An asparagine flanked by two glycines sits in a surface loop of the BppU N-terminal domain-containing protein, the target of this design exercise. The binder was a nanobody, numbered here sequentially along its chain rather than by an antibody convention. Every structure and binding effect below was computed, and nothing was measured.

The target sequence: MAGLHNVEIIQGSTFTLEIQWKDASDTPISLDGMLINMQIRKSFEDNDTPLIDLSLGNGITYTGDIGGMIITIPANITRNLKQSTAKYDIEITNGDQVINLLRGNVNIIGEITR

The starting nanobody: QVQLVESGGGLVQAGGSLRLSCAASGFTDNIVMMYWYRQAPGKEREWVAAILVADDSARYADSVKGRFTISRDNAKNTVYLQMNSLKPEDTAVYYCNVEEFSPGPGGRNYWGQGTQVTVSA

Modelled complex:
Amino acid sequence: MAGLHNVEIIQGSTFTLEIQWKDASDTPISLDGMLINMQIRKSFEDNDTPLIDLSLGNGITYTGDIGGMIITIPANITRNLKQSTAKYDIEITNGDQVINLLRGNVNIIGEITR
Amino acid sequence: QVQLVESGGGLVQAGGSLRLSCAASGFTDNIVMMYWYRQAPGKEREWVAAILVADDSARYADSVKGRFTISRDNAKNTVYLQMNSLKPEDTAVYYCNVEEFSPGPGGRNYWGQGTQVTVSA
Repeated sequence: MAGLHNVEIIQGSTFTLEIQWKDASDTPISLDGMLINMQIRKSFEDNDTPLIDLSLGNGITYTGDIGGMIITIPANITRNLKQSTAKYDIEITNGDQVINLLRGNVNIIGEITR
Repeated sequence: QVQLVESGGGLVQAGGSLRLSCAASGFTDNIVMMYWYRQAPGKEREWVAAILVADDSARYADSVKGRFTISRDNAKNTVYLQMNSLKPEDTAVYYCNVEEFSPGPGGRNYWGQGTQVTVSA
């Protein structure tokens, strides 16, 4: 779904997010030939370095469904993220067009079970 | 250094089966996904299947769903592709690929040299 969607990352747990890109008629859109990028950044304006910087072949892969992708951040990486609120977006690049597929807040929360 | 060695390719008649193996060594703790890709002559390399290291969950391209199964043996650090009900359009060089995750843009993908699968009509 394109639009605003907030997520949680639990420290020490594998984070996964499955997405299927669809048009306004709810029809899946092919990802063939497109670049996919996702960044997670702190809310501070002066931070130019993302906390997490994902792409196809680095944390993003196909689900097998048309328009389908799965985002994965492994547990040993989430364990090292500090508790905070961050922002993310997912961009699709098709030639000269850049489409913001999804965006929102990332709430990074501590693990309770150790 | 990461090394990937594919095996199990060959010539098979349509409707037959093959099992590919990819023996992997030299990995770090950041391996997150293992993949099979294939490339037919004159075609772009295409994704076939993926397995998530954390829980062994699998994903498949539509063209192979129900016919191919990806699996892993973590004791031997080996990924497999069981190919059933093979069709001539499955003819390709099959490549193993392993994704080493990086929180920044420096993630690494390691490729084997490939194994040929040929399916005769």

The nanobody's CDR3 lay against that loop, the target's Gly57, Asn58 and Gly59, while CDR1 and CDR2 met neighboring strands. Each mutant carried one substitution and was compared with the current lead, initially the starting nanobody.

The first mutant changed serine 102 to arginine in CDR3, where the serine's backbone hydrogen-bonded to the target's Asn58. Per the model, this probably impaired recognition of the target. No reliable pose emerged, but arginine may have been too bulky for a loop lying so close to the surface.

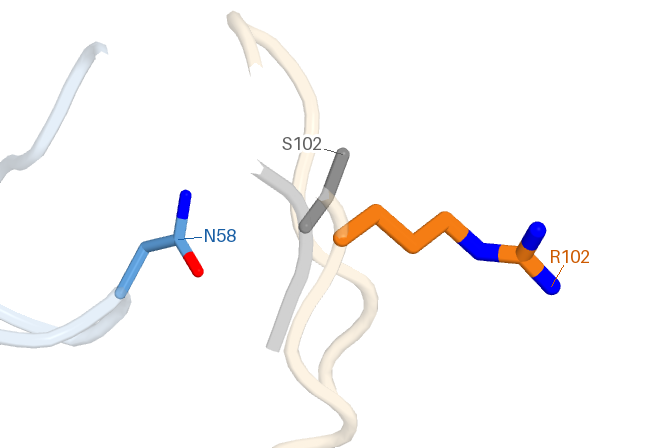
Serine 102 to arginine beside Asn58, with the old side chain in gray, the new one in orange and the target in blue. In every panel, a dashed line is a polar contact in that particular model; the description keeps to bonds found in a majority of the models.

Next door, proline 103 to aspartate replaced a residue that rested on the target's Ile77 and shared a backbone hydrogen bond with its Asp53. Predicted binding weakened sharply. The complex could not be placed with confidence; plausibly, a negative charge was a poor substitute for a rigid, nonpolar ring.

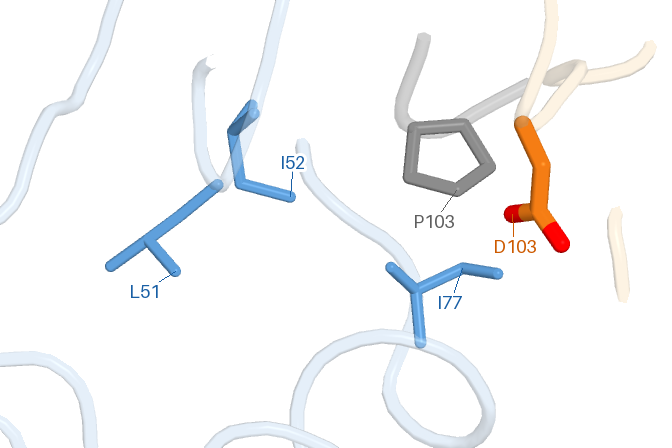
Proline 103 to aspartate, with the target's Leu51, Ile52 and Ile77.

Phenylalanine 101 to tyrosine added a hydroxyl to a CDR3 ring nestled among the target's Leu54, Gly59, Ile73, Pro74 and Ile77. In silico, it looked like a downgrade. The pose was uncertain, though a hydroxyl could be costly to bury in such a greasy pocket.

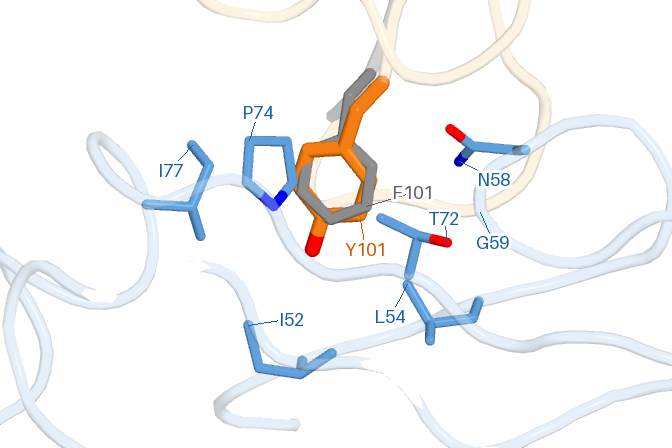
Phenylalanine 101 to tyrosine among the target's Leu54, Gly59, Pro74 and Ile77.

In CDR2, leucine 52 to isoleucine reshaped a side chain that leaned on the target's Thr72. This left expected binding about as it was. Isoleucine only grazed the target's Ile70 and Thr72, suggesting that little depended on this contact. Leucine stayed.

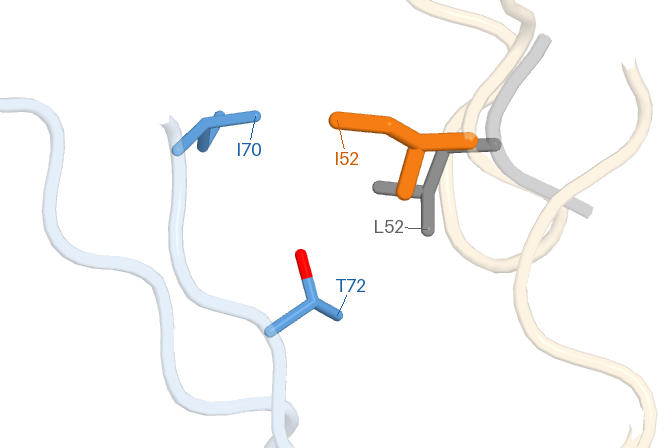
Leucine 52 to isoleucine near the target's Ile70 and Thr72.

Proline 105 to glycine removed a CDR3 ring that lay against the target's Asp53. The model flagged a large possible affinity gain. Glycine itself merely brushed the target's Asp53 and Asn58, but the binder's Phe101 now reached Asn58, its Asp29 met Asn76, and its Lys65 hydrogen-bonded to the backbone of Gly64. A freer loop may have let the nanobody settle better. This mutant became the current lead.

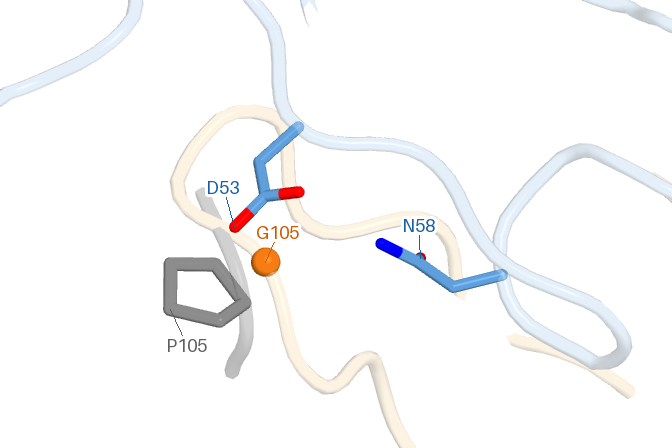
Proline 105 to glycine beside the target's Asp53 and Asn58.

With Gly105 in place, phenylalanine 101 to arginine put a charge where the ring had filled the pocket around the target's Leu54 and Ile77. Recognition probably suffered badly, according to the model. No trustworthy pose resulted, consistent with the expense of burying a charge among nonpolar residues.

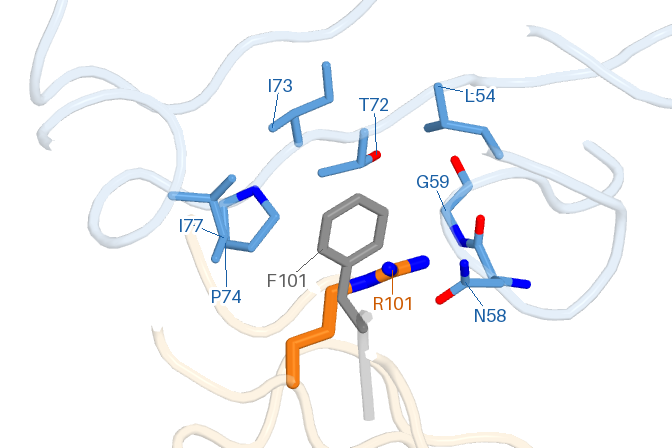
Phenylalanine 101 to arginine, laid onto the earlier design's pose among the target's Leu54, Ile73, Pro74 and Ile77.

Glycine 105 to serine added a small side chain at the spot that skimmed the target's Asp53 and Asn58. Computed binding fell steeply, and the pose was unresolved. Since both proline and serine fared worse than glycine, the loop may have needed a bend that only glycine makes easily.

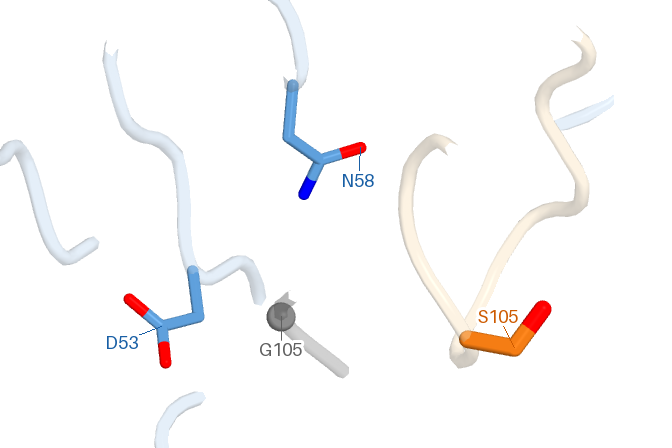
Glycine 105 to serine, laid onto the earlier design's pose near the target's Asp53 and Asn58.

Glycine 107 to proline stiffened CDR3 at a point in only glancing contact with the target's Asn58. In silico, this was a major downgrade. There was no dependable pose to inspect, but proline's restricted backbone may have distorted the loop.

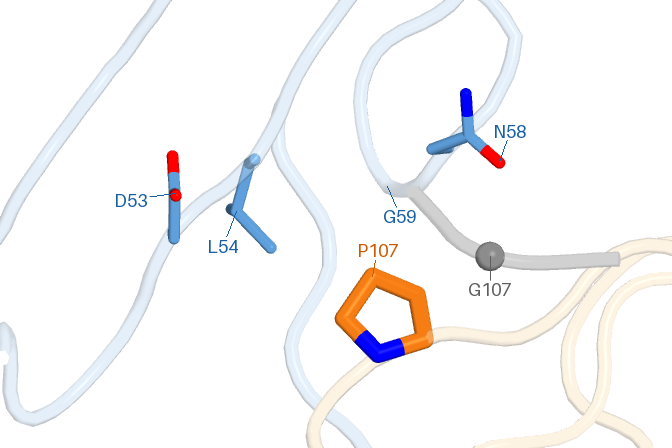
Glycine 107 to proline, with the target's Asp53, Leu54, Asn58 and Gly59.

Proline 103 to threonine revisited the ring that sat on the target's Ile77 while its backbone bonded to Asp53. The predicted effect was to weaken binding greatly. Threonine kept the backbone bond but traded Ile77 for the target's Ile52. As with aspartate, losing proline's rigidity and nonpolar fit seemed the likely cost.

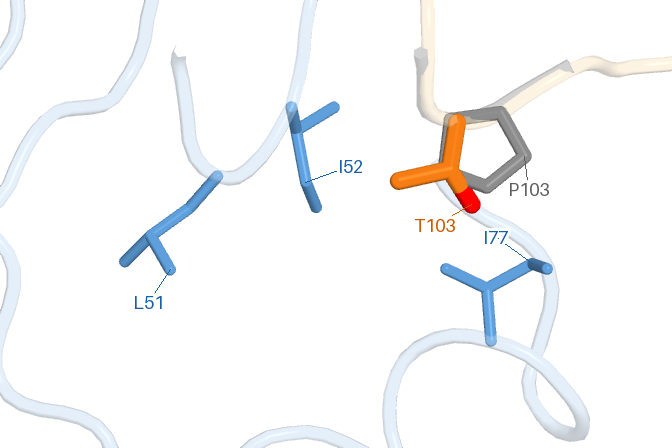
Proline 103 to threonine, with the target's Leu51, Ile52 and Ile77.

Phenylalanine 101 to tyrosine was then tried in the Gly105 background, where the ring touched the target's Asn58 as well as the nonpolar pocket. The prediction flagged a large possible affinity loss. Tyrosine hydrogen-bonded to the backbone of the target's Asp53 but lost Ile73. The binder's Glu99 slipped off Asn58, and its Lys65 lost both the hydrogen bond to Gly64 and a salt bridge to Asp65. Accommodating the hydroxyl apparently shifted the nanobody.

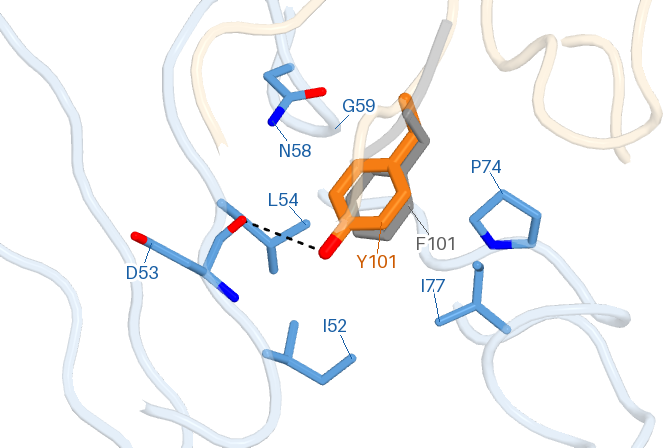
Phenylalanine 101 to tyrosine among the target's Asp53, Leu54, Asn58, Pro74 and Ile77.

Glutamate 99 to leucine replaced a CDR3 residue that lay along the target's Gly57 and Asn58 and hydrogen-bonded to the backbone of Gly59. Per the model, it probably impaired recognition severely. No convincing pose was found. Leucine's side chain cannot accept a hydrogen bond, which may have left the target's backbone without a partner.

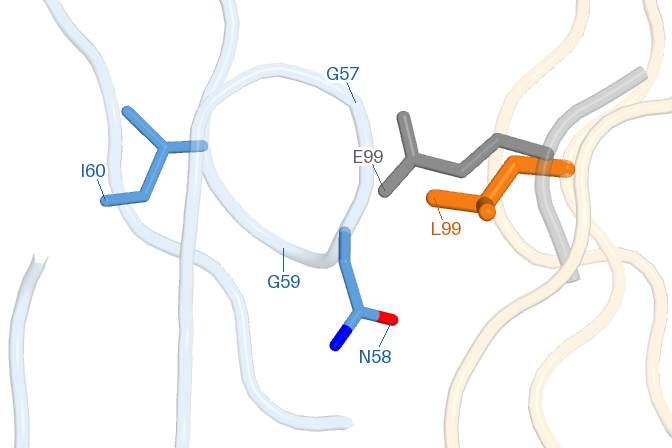
Glutamate 99 to leucine, laid onto the earlier design's pose beside the target's Gly57, Asn58 and Gly59.

In CDR1, methionine 33 to phenylalanine altered a side chain that touched only the target's Thr61. Predicted binding improved greatly. The ring spread across the target's Gly59, Thr61, Ile70 and Thr72, although the binder's Asp29 let go of Asn76. A flat, rigid group probably covered this patch better than a slender, flexible one. The mutant took over as the current lead, carrying Phe33 and Gly105.

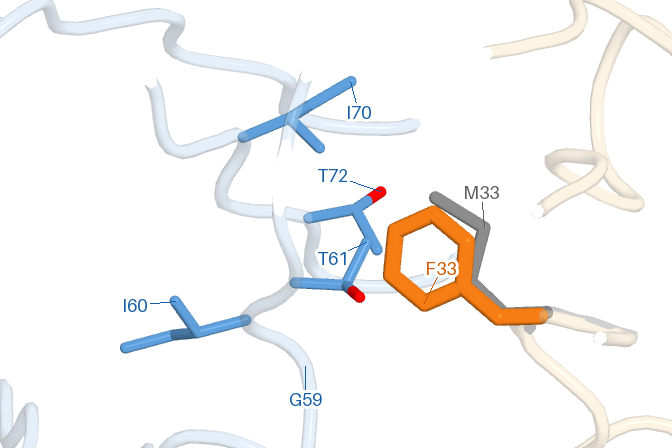
Methionine 33 to phenylalanine over the target's Gly59, Thr61, Ile70 and Thr72.

Leucine 52 to phenylalanine brought a ring to the CDR2 position resting on the target's Thr72. Checked in silico, it looked like a step down. The contact with Thr72 remained, and the binder's Gly105 gained a backbone bond to Asp53, but its Phe33 lost touch with the target's Gly59. The larger residue may have crowded Phe33.

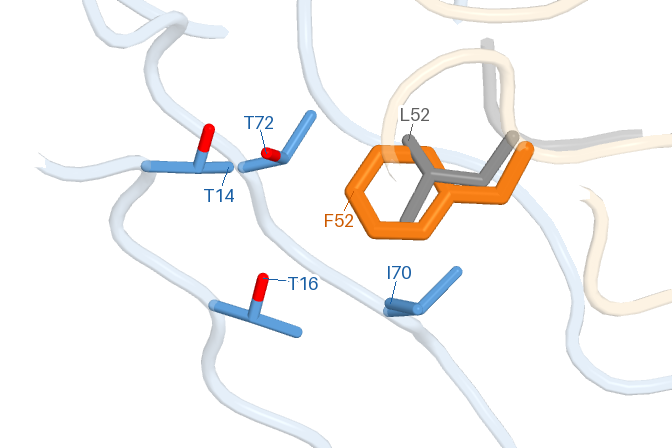
Leucine 52 to phenylalanine near the target's Thr14, Thr16, Ile70 and Thr72.

Glycine 104 to leucine added bulk where CDR3 made only faint contact with the target's Asp53. Expected binding stayed essentially unchanged. Leucine skimmed the target from Pro50 to Asp53, and the binder's Gly105 formed a backbone bond with Asp53. There seemed to be room here but little to grip, and glycine was retained.

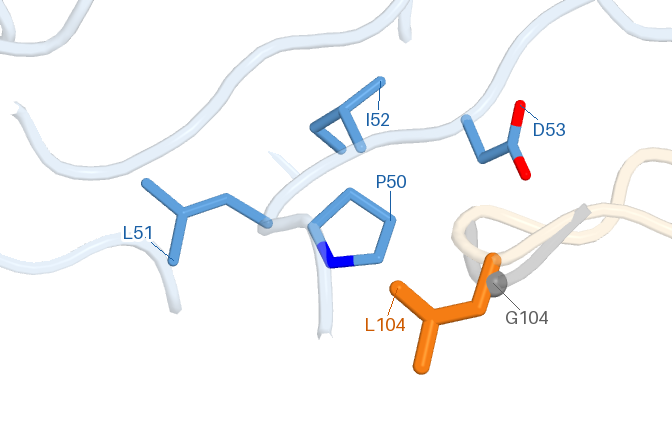
Glycine 104 to leucine alongside the target's Pro50, Leu51, Ile52 and Asp53.

Phenylalanine 101 to methionine put a flexible nonpolar chain in the pocket lined by the target's Leu54, Ile73, Pro74 and Ile77. The model pointed to a possible steep loss of affinity. Methionine held only Pro74 and Ile77. The binder's Asn30 picked up Pro74, but its Ser102 and Pro103 lost their backbone bonds, and Pro103 left Ile77. The ring had probably been positioning its neighbors too.

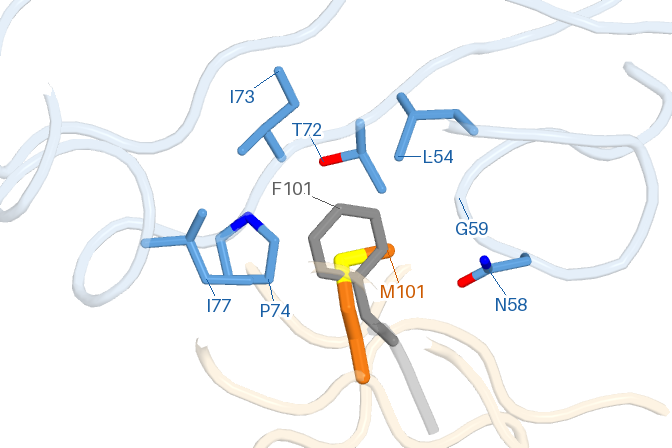
Phenylalanine 101 to methionine among the target's Leu54, Ile73, Pro74 and Ile77.

Asparagine 109 to histidine changed a CDR3 residue that hydrogen-bonded to the backbone of the target's Gly57. By the model's account, it probably enhanced recognition. Histidine kept the bond and also lay against Gly57, while the binder's Asp29 regained Asn76. A flat, polar ring likely suited the exposed backbone of a glycine. His109 joined Phe33 and Gly105 in the current lead.

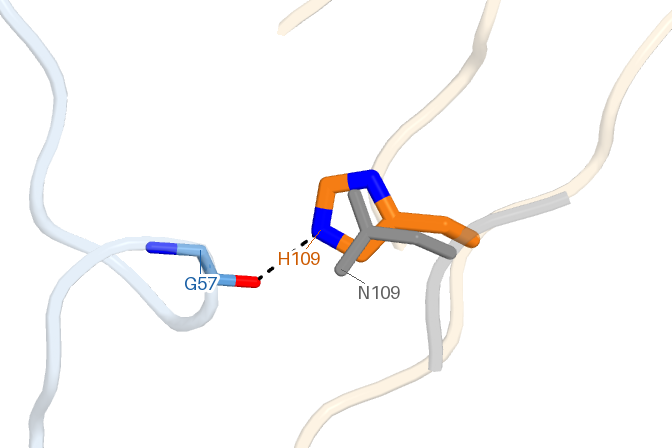
Asparagine 109 to histidine beside the target's Gly57.

Phenylalanine 101 to methionine was repeated with His109 present, replacing a ring that still spanned the pocket and the target's Asn58 and Gly59. Computed binding weakened drastically. Methionine reached Leu54, Ile73, Pro74 and Ile77 but missed Asn58 and Gly59. Although the binder's Gly104 gained a backbone bond to Asp53, its Phe33, Glu99 and Ser102 each lost a contact with the target's Gly57–Gly59 loop. Being nonpolar was apparently not enough without the ring's shape.

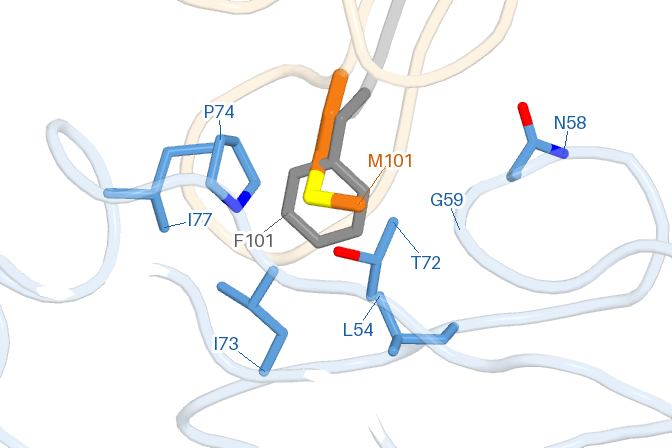
Phenylalanine 101 to methionine, with the target's Leu54, Asn58, Gly59, Ile73, Pro74 and Ile77.

Valine 32 to glutamate introduced a charge where CDR1 sat against the target's Thr72 and Pro74. In silico, the mutant came out as a downgrade. Glutamate kept both contacts, but the binder's Phe33 came off Gly59. The carboxylate found no charged partner and may have unsettled its neighbor.

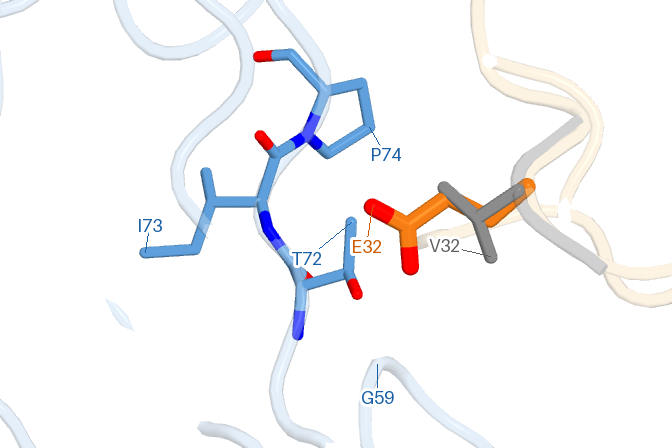
Valine 32 to glutamate near the target's Gly59, Thr72 and Pro74.

Tyrosine 35 to histidine shrank a CDR1 ring that both touched and hydrogen-bonded to the target's Thr61. The predicted effect was to leave binding about where it stood. Histidine kept the contact without the bond, and the binder's Glu99 eased off Asn58, so neither lost interaction seemed essential. Tyrosine stayed.

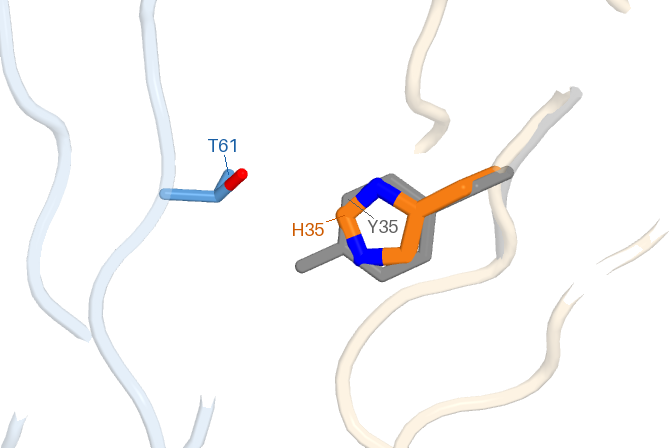
Tyrosine 35 to histidine beside the target's Thr61.

The best design overall combined proline 105 to glycine, methionine 33 to phenylalanine and asparagine 109 to histidine. It was predicted to bind far better than the starting nanobody, with a confidently modelled interface.

Its sequence: QVQLVESGGGLVQAGGSLRLSCAASGFTDNIVFMYWYRQAPGKEREWVAAILVADDSARYADSVKGRFTISRDNAKNTVYLQMNSLKPEDTAVYYCNVEEFSPGGGGRHYWGQGTQVTVSA

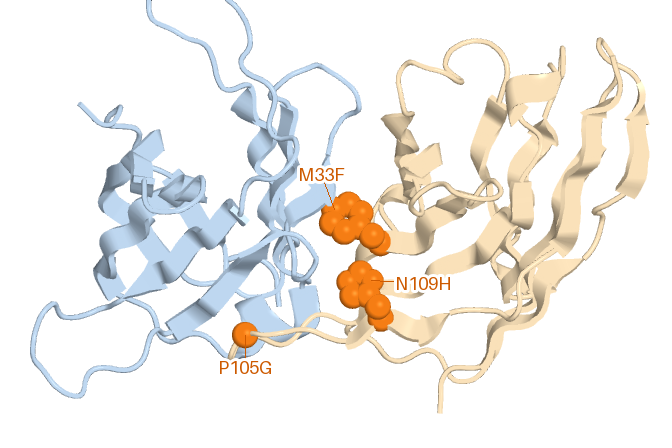
The final complex, with the target in pale blue, the binder in pale orange and the side chains that differ from the start as orange spheres.

For this target, the predictions favored a phenylalanine at binder position 101, filling the pocket of Leu54, Ile73, Pro74 and Ile77, and another at 33, covering Gly59, Thr61, Ile70 and Thr72. Along the target's Gly57–Gly59 loop, they favored side chains able to hydrogen-bond to exposed backbone: glutamate at 99 and histidine at 109. The binder's CDR3 did best with a small serine at 102, a rigid proline at 103 and flexible glycines at 105 and 107. Salt bridges from the binder's Arg59 to Glu18 and its Lys65 to Asp65 were also modelled, though neither position was varied.

Leucine at 104, histidine at 35 and isoleucine at 52 were tolerated without predicted benefit. The predictions argued against a hydroxyl, a charge or a flexible chain at 101, leucine at 99, the charges tried at 32, 102 and 103, an aromatic ring at 52, and swaps that loosened CDR3 at 103 or restricted it at 105 and 107.